# A nanobody against a Parcubacteria SET domain protein

A proline in a loop of the target sits among the hydrophobic side chains of the starting nanobody. The target is a SET domain-containing protein from the Parcubacteria group, and the sequence shown may be just one domain of it. All structures and binding effects here are computed, not measured.

Target sequence: MNQKKDILKKLENTYCRLKPSPLHGIGVFAIRDIPKGTNVFSDDDSETIWTDKSEIKGIDPEIQKLYDDFGIIKNNKYGCPKNFNSMTIGWYLNESKKNPNMRCNKNYDLYSIRDIKKGEELTVDYSTFSD

Starting nanobody: QVQLQESGGGLVQPGGSLRLSCAASGRTFSNYLMSWFRQAPGKEREFVAVAYGYDGSTLYADSVQGRFTVSRDDAKNTVYLQMNSLKPEDTAVYYCAIIEVTGVRSSETYWGQGTQVTVSA

This is the structural model for those sequences.
């Protein structure tokens, strides 16, 4: 079995990439059509670590910005990656309350909820997983 | 001081065409996003099209794909929106936006004053 060839084939099926967003900041954009019901980040095995906000009070302002940019807020806690330097691109999804095209389930899997055309920005309603 | 001025709006029949222009002044914008948004009465402002400077690529809202074309002339600091096959639902105030991405969740956006486009029989 050639592990490198399997990896190269998987890379050819990549759905999305990061780009500057006209909505704000950096967003995730489809590089090909994505059918409804696709688990776009299916190989993402990221673990979410939960911390009370009081445990990080008064930390370095640059680290606080990382919590503010990426932290999931639930029950007065931050949910964060175990390493901010190893986040997958799914952490960069921008919010849309009105017309999201992605949904997050209980396991933090991210699915398309309609067909997404090449070039569209992938967005999610943050209220489905964050306070 | 950055200033944006849209022009080219007006009244047009369904199926018609208009070309919007937005001239920017105050500095060079070749590294910035040049974008069009629109706001119909009673609705929130929505994205229409964007022209990226760094690689020449363009992106469109699904509702205008294939009918609208965004382009930019960096020598003139001007962005254009060619609108073809116009429909009544395209009726809105159209805004030029120049966007500097300043962080993962932050941008600085310079807005024009808007130009009215009305599509009716």
């Amino acid at each position: 079995m050639n592990q490198k060839k399997d990896i190269l084939k998987k890379l050819e099926n990549t759905y999305c990439r990061l780009k500057p967003s006209p909505l704000h900041g950096i967003g995730v954009f489809a590089i090909r059509d994505i059918p409804k019901g696709t688990n776009v980040f299916s190989d993402d095995d990221s673990e979410t670590i939960w911390t009370d906000k009081s445990e990080i009070k008064g930390i370095d302002p640059e680290i606080q910005k990382l919590y503010d940019d990426f932290g999931i807020i639930k029950n007065n806690k931050y949910g964060c990656p175990k390493n901010f330097n190893s986040m997958t691109i799914g952490w960069y999804l921008n919010e849309s309350k009105k017309n999201p095209n992605m949904r997050c389930n209980k396991n933090y899997d991210l699915y398309s909820i309609r067909d997404i055309k090449k070039g569209e920005e992938l967005t999610v309603d943050y209220s489905t997983f964050s306070d | 001081q950055v200033q944006l001025q849209e022009s080219g709006g007006g009244l047009v029949q369904p199926g018609g065409s208009l070309r919007l222009s937005c001239a920017a002044s105050g500095r060079t914008f070749s590294n910035y996003l040049m974008s069009w948004f629109r706001q119909a009465p009673g609705k929130e402002r929505e994205f229409v099209a964007v022209a990226y400077g760094y690689d020449g690529s363009t992106l469109y809202a699904d509702s205008v794909q294939g009918r609208f074309t965004v382009s930019r002339d960096d020598a003139k600091n001007t962005v254009y929106l060619q609108m073809n096959s116009l429909k009544p639902e395209d009726t809105a105030v159209y805004y030029c936006a120049i966007i500097e991405v300043t962080g993962v969740r932050s941008s600085e956006t310079y807005w024009g004053q808007g130009t009215q486009v009305t599509v009716s029989a």

Numbering runs sequentially along each chain and follows no antibody scheme. The proline is the target's P22, which meets the binder's L33 in CDR1, V50 in CDR2, I99 in CDR3 and the framework residues F37 and F47. Further along CDR3, the binder's V104 and R105 reach the target's D69, F70 and Y92. Every swap is in the binder, and each mutant is built on and compared with the baseline, the best design so far.

## CDR3 and CDR2

Mutant R105I; predicted target binding diminished. In the baseline, this CDR3 arginine hydrogen-bonds to the backbone of the target's D69, W91 and Y92, bonds to N94 as well, and lies against D69 and Y92. Isoleucine still touches D69, and its backbone bonds to the target's H24, but the arginine's network is gone. A short hydrocarbon side chain has no hydrogen-bond donors to offer, which is the likely cost. R105 stays.

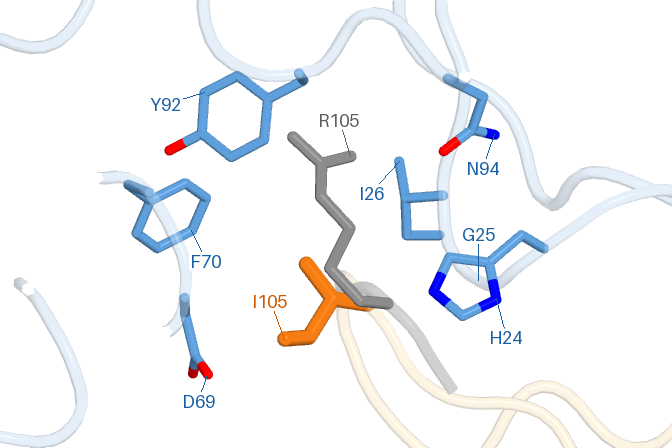
The R105I swap near the target's H24, D69, Y92 and N94, with the old side chain in gray, the new one in orange and target residues in blue. Dashes in these pictures mark polar contacts in a single prediction; the discussion ignores those that don't recur across predictions.

Per the model, Y52N with V104S probably impairs recognition of the target severely. The CDR2 tyrosine rests on the target's K19 and P20 and hydrogen-bonds to the P20 backbone, whereas asparagine only grazes them. In CDR3, serine keeps the valine's backbone-to-backbone bond with the target's I26 and its contact with F70, but loses Y92. The binder's L59 also leaves the target's F29.

Polar contacts appear elsewhere, from the binder's D55 to the target's K19 and from R105 to the target's Y126 and L93 backbone. They seem not to repay the lost packing, though the two swaps cannot be judged separately. Neither is kept.

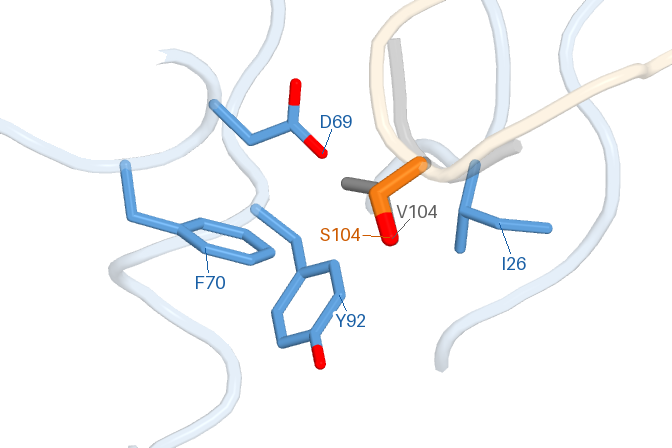
The V104S swap with the target's I26, D69, F70 and Y92.

Introduce R105S and what you get is a decline in predicted binding. Serine touches the target's H24 and D69, hydrogen-bonds to D69, and bonds to H24 through its backbone. It has none of the arginine's links to the target's W91, Y92 and N94. Polarity alone therefore seems insufficient, probably because the side chain also needs reach. The baseline is unchanged.

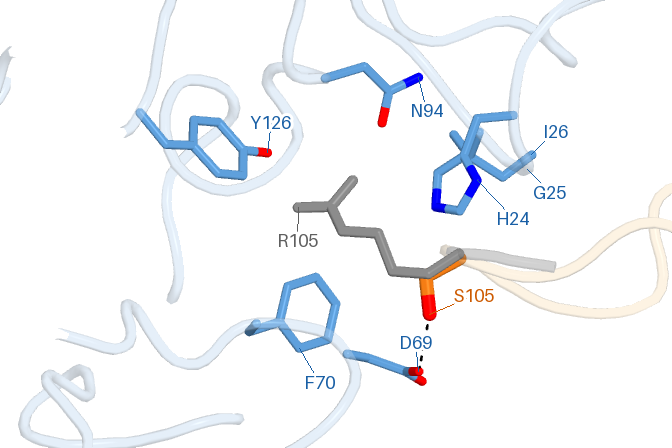
The R105S swap with the target's H24, D69, F70 and N94.

In the V50W and S106V variant, the predicted bond with the target is far weaker than in the baseline. Before the swaps, V50 sits against the target's P22, and S106 in CDR3 just brushes the target's G25. The mutant has no reliable docked arrangement, so its contacts cannot be read. Tryptophan's broad double ring may crowd the proline, but the valine could also be responsible. Both are dropped.

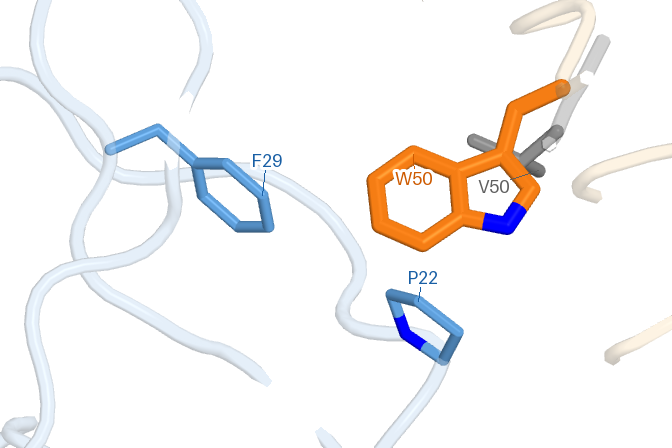
The V50W swap with the target's P22 and F29.

Mutant R105Y; computed target binding diminished. Tyrosine is long enough to hydrogen-bond to the backbone of the target's W91. It also lies against the target's H24, D69 and F70, with a bond from its own backbone to H24. The arginine's hydrogen bonds to D69, Y92 and N94 are missing, suggesting that a hydroxyl cannot replace a charged group that donates in several directions. Arginine is retained.

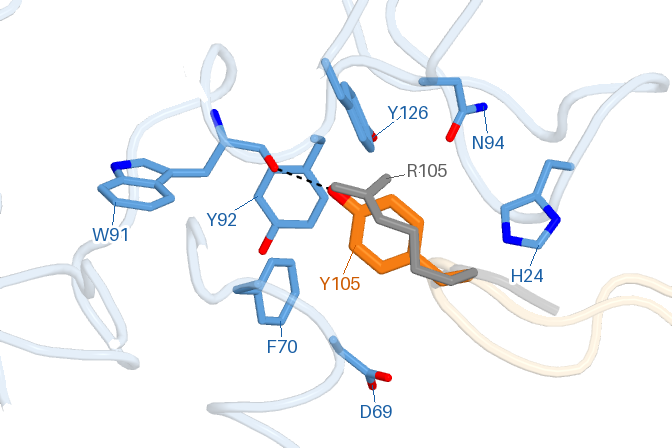
The R105Y swap with the target's H24, D69, F70 and W91.

## The proline loop and its flanks

Per the model, L33Y with L59I probably does heavy damage to recognition of the target. L33 covers the target's P20 and P22, while L59 in CDR2 leans on the target's F29 and G119. One swap adds a bulky ring and the other moves a branch closer to the backbone. The model cannot place this mutant with confidence, so contacts do not explain the loss or assign it to either swap. The baseline stands.

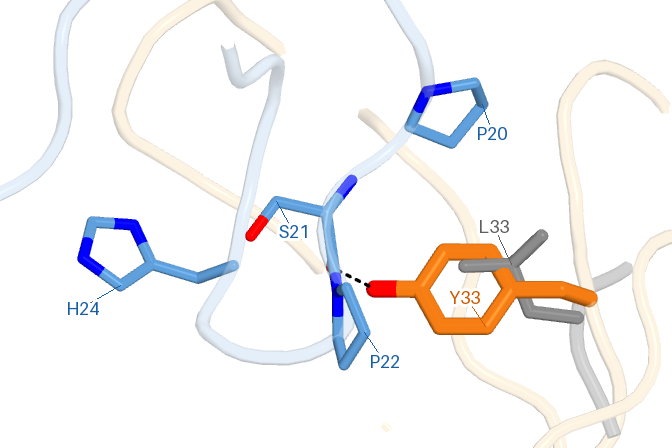
The L33Y swap with the target's P20, S21, P22 and H24.

Introduce L59G with G103D and the model gives an improvement in binding. Glycine at 59 gives up the leucine's contact with the target's F29 and only skims G119. In CDR3, G103 has little contact with the target's G25 and I26, and the aspartate replacing it forms a salt bridge with the target's K65. The framework gains too: F47 meets the target's L23, and D62 packs against the target's R114 and forms a salt bridge with it.

The new charge pairs are a plausible source of the gain, and removing the leucine may let the binder settle differently. Neither swap is tested alone, so the credit is shared. Both go into the new baseline.

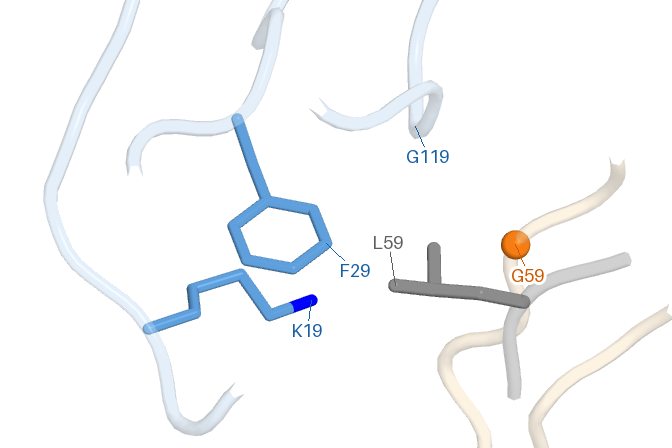
The L59G swap with the target's K19, F29 and G119.

In the L33N variant, the modelled bond with the target is much weaker than in the baseline. Leucine now spans the target's P20, S21 and P22, while asparagine makes only a glancing contact with P20. The loss spreads, as the binder's V50 comes off P22, F47 off L23 and D62 loses its packing on R114. Proline rings offer mostly hydrocarbon surface, so a polar amide is probably a poor partner despite its similar size. L33 stays.

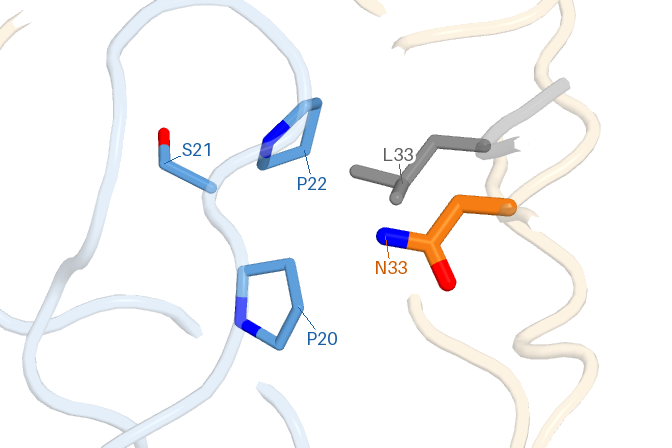
The L33N swap with the target's P20, S21 and P22.

Mutant L33A with D103G; predicted target binding greatly diminished. Alanine holds no lasting contact with the loop that leucine covers. Glycine at 103 gives up the salt bridge to the target's K65 and is left brushing G25 and I26. Packing is also lost between the binder's F47, V104 and R105 and the target's L23, I26 and H24, respectively. Given the L33N result, losing the leucine could explain much of this, so the mutant does not isolate the value of the salt bridge. Neither swap is carried forward.

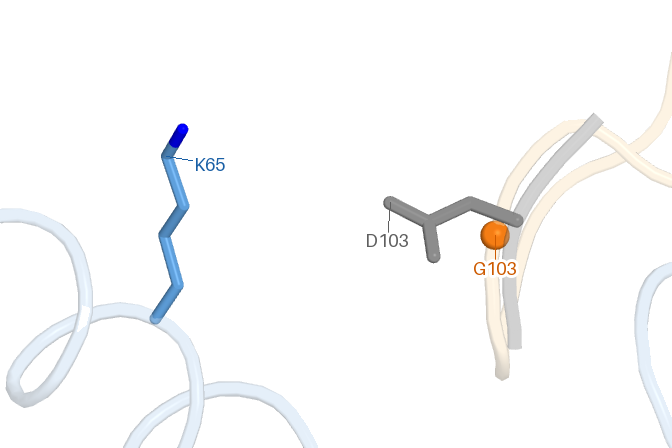
The D103G swap with the target's K65.

Per the model, V50I probably impairs recognition of the target badly. Isoleucine touches the target's P22 just as valine does, and gains no new partner. Around it, the binder's L33 loses P22, F47 loses L23, and the R105 backbone loses a hydrogen bond that it makes to the target's H24 in this baseline. The extra carbon may nudge the loop out of its seat, showing how a conservative swap can keep its own contact while disturbing its neighbours. Valine remains.

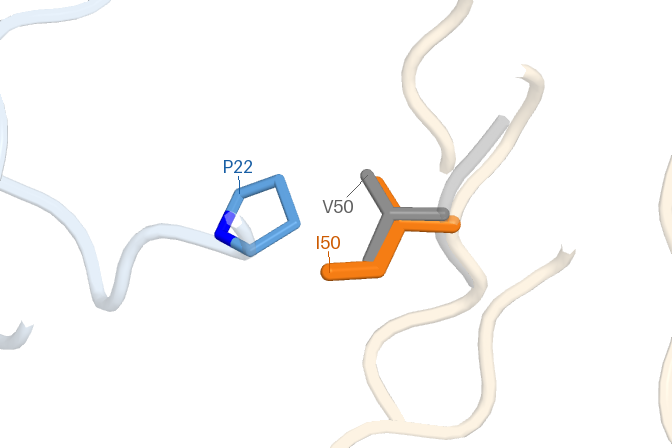
The V50I swap with the target's P22.

Introduce S35V with V101K and what you get is a steep decline in computed binding. S35 lies at the edge of contact with the target's P22, and V101 in CDR3 nestles against the target's P20, G25 and I26. No dependable complex emerges for the mutant. A long, charged lysine seems ill suited to that largely nonpolar patch, but the valine at 35 cannot be cleared. Both are discarded.

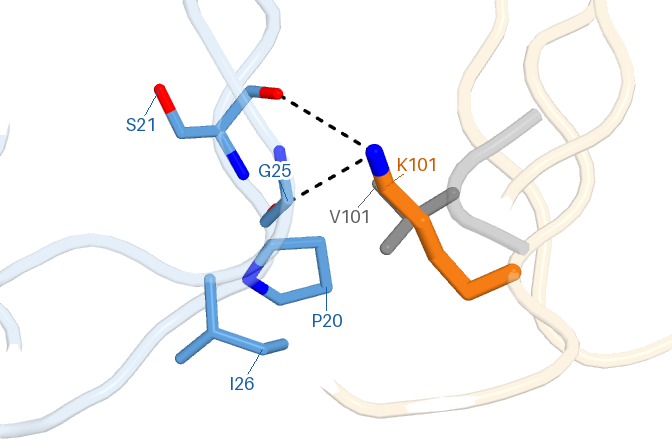
The V101K swap with the target's P20, S21, G25 and I26.

In the L33Y and S106L variant, the expected bond with the target is far weaker than in the baseline. The swaps replace the leucine on the target's P20, S21 and P22 and the serine that skims its G25. Again the binder's position is too uncertain for contacts to be read. Both mutants carrying Y33 behave this way, which hints that the ring is too large, although each has a second swap. The baseline holds.

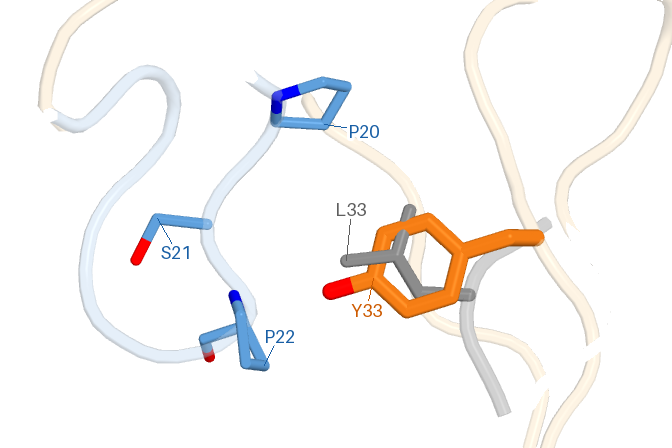
The L33Y swap with the target's P20, S21 and P22.

Mutant V50Y; predicted target binding enhanced. Valine touches only the target's P22. Tyrosine keeps that contact, extends to the target's F29 and G119, and hydrogen-bonds to the G119 backbone. The binder's D55 gains a salt bridge with the target's K19. In exchange, F47 leaves the target's L23, and Y52 loses its contact with K19 and its bond to the P20 backbone.

Bulk alone is unlikely to be the reason, given the isoleucine and tryptophan mutants. More probably, a flat ring tipped with a hydroxyl suits the route to G119. It covers the surface that L59 originally touched, so G59 may leave it room, though Y50 is never tried alongside the leucine. V50Y joins the baseline.

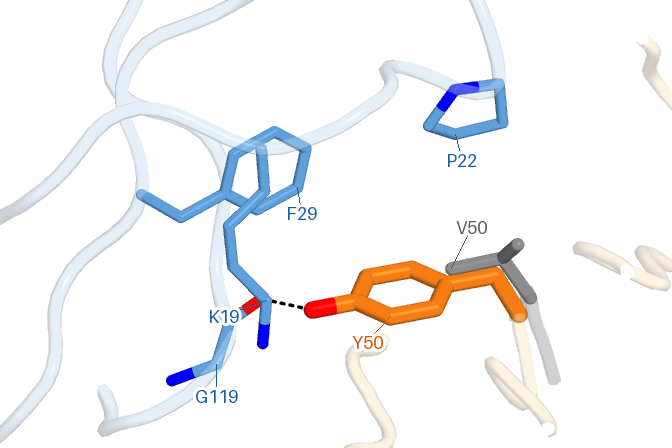
The V50Y swap with the target's K19, P22, F29 and G119.

## The floor beneath the proline and the CDR3 contact

Per the model, S35K probably impairs recognition of the target sharply. Serine hardly reaches the target's P22, while lysine hydrogen-bonds to its backbone, and the binder's Y52 recovers its K19 contact and P20 bond. However, the binder's L33 comes away from P20 and S21, and F37 from P22. A charged side chain among these hydrophobic residues appears to cost more than the new bonds return. S35 is kept.

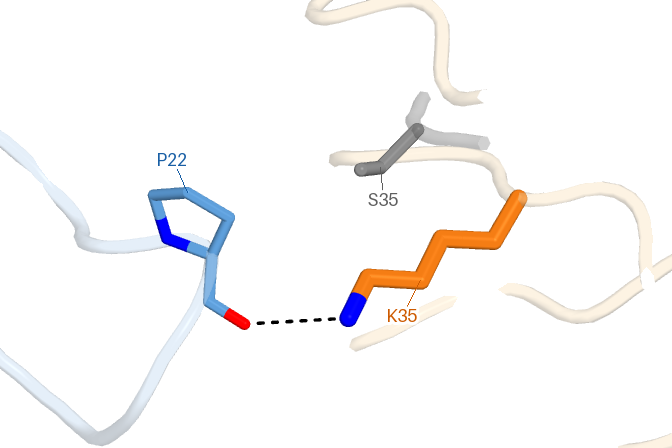
The S35K swap with the target's P22.

Introduce R105F with S107G and the model gives a large decline in binding. Phenylalanine lies against the target's D69 and F70 but makes none of the arginine's hydrogen bonds. Glycine loses the serine's bond to the backbone of the target's G25 and has no stable contact in its place. The drop exceeds that of the single swaps at 105, but the phenylalanine and glycine effects cannot be separated. Neither is adopted.

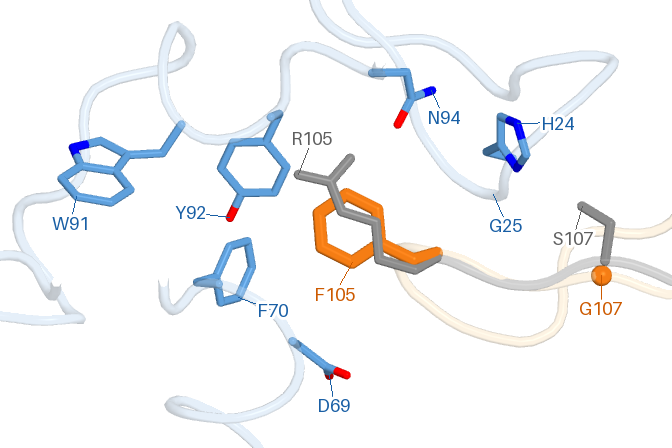
The R105F and S107G swaps with the target's H24, G25, D69, F70 and Y92.

## The whole interface

The best design carries V50Y, L59G and G103D. It is predicted to bind far better than the starting nanobody, and its interface is modelled with confidence.

Final nanobody: QVQLQESGGGLVQPGGSLRLSCAASGRTFSNYLMSWFRQAPGKEREFVAYAYGYDGSTGYADSVQGRFTVSRDDAKNTVYLQMNSLKPEDTAVYYCAIIEVTDVRSSETYWGQGTQVTVSA

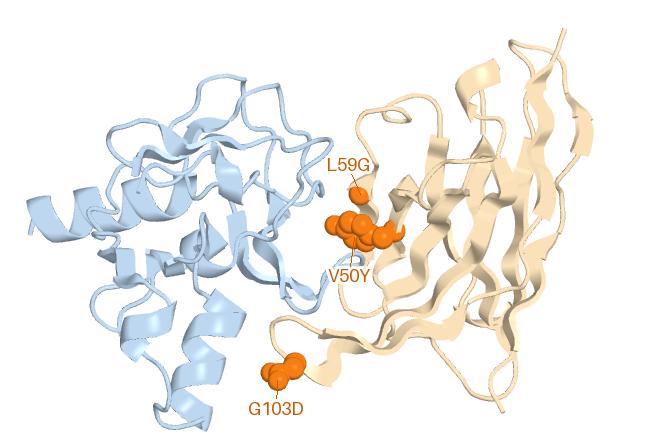
The final complex, with the target in pale blue, the binder in pale orange and the side chains that differ from the start as orange spheres.

The predictions favor a closely fitted hydrophobic seat for the target's P20 and P22, built from the binder's L33, F37, F47, Y50, Y52, I99 and V101. Leucine is preferred at 33, and tyrosine at 50, where it also reaches the target's F29 and G119. In CDR3 they favor arginine at 105, whose length and hydrogen-bond donors suit the target's backbone at D69, W91 and Y92. The binder's V104 and S107 support it by bonding to the backbone of the target's I26 and G25.

Around this core, the favored design pairs the binder's D55, D62 and D103 with the target's K19, R114 and K65. D103 is favored only as tested, together with G59, and it sits near the like charge of the target's D69.

The predictions argue against asparagine at 33, lysine at 35, isoleucine at 50 and every tested replacement of R105. With less certainty, because they come in pairs, they also disfavor alanine or tyrosine at 33, tryptophan at 50, lysine at 101, larger hydrophobic residues at 106, and small polar residues at 52 and 104. On this target, a new hydrogen bond is unlikely to be worth loosening the packing around the prolines.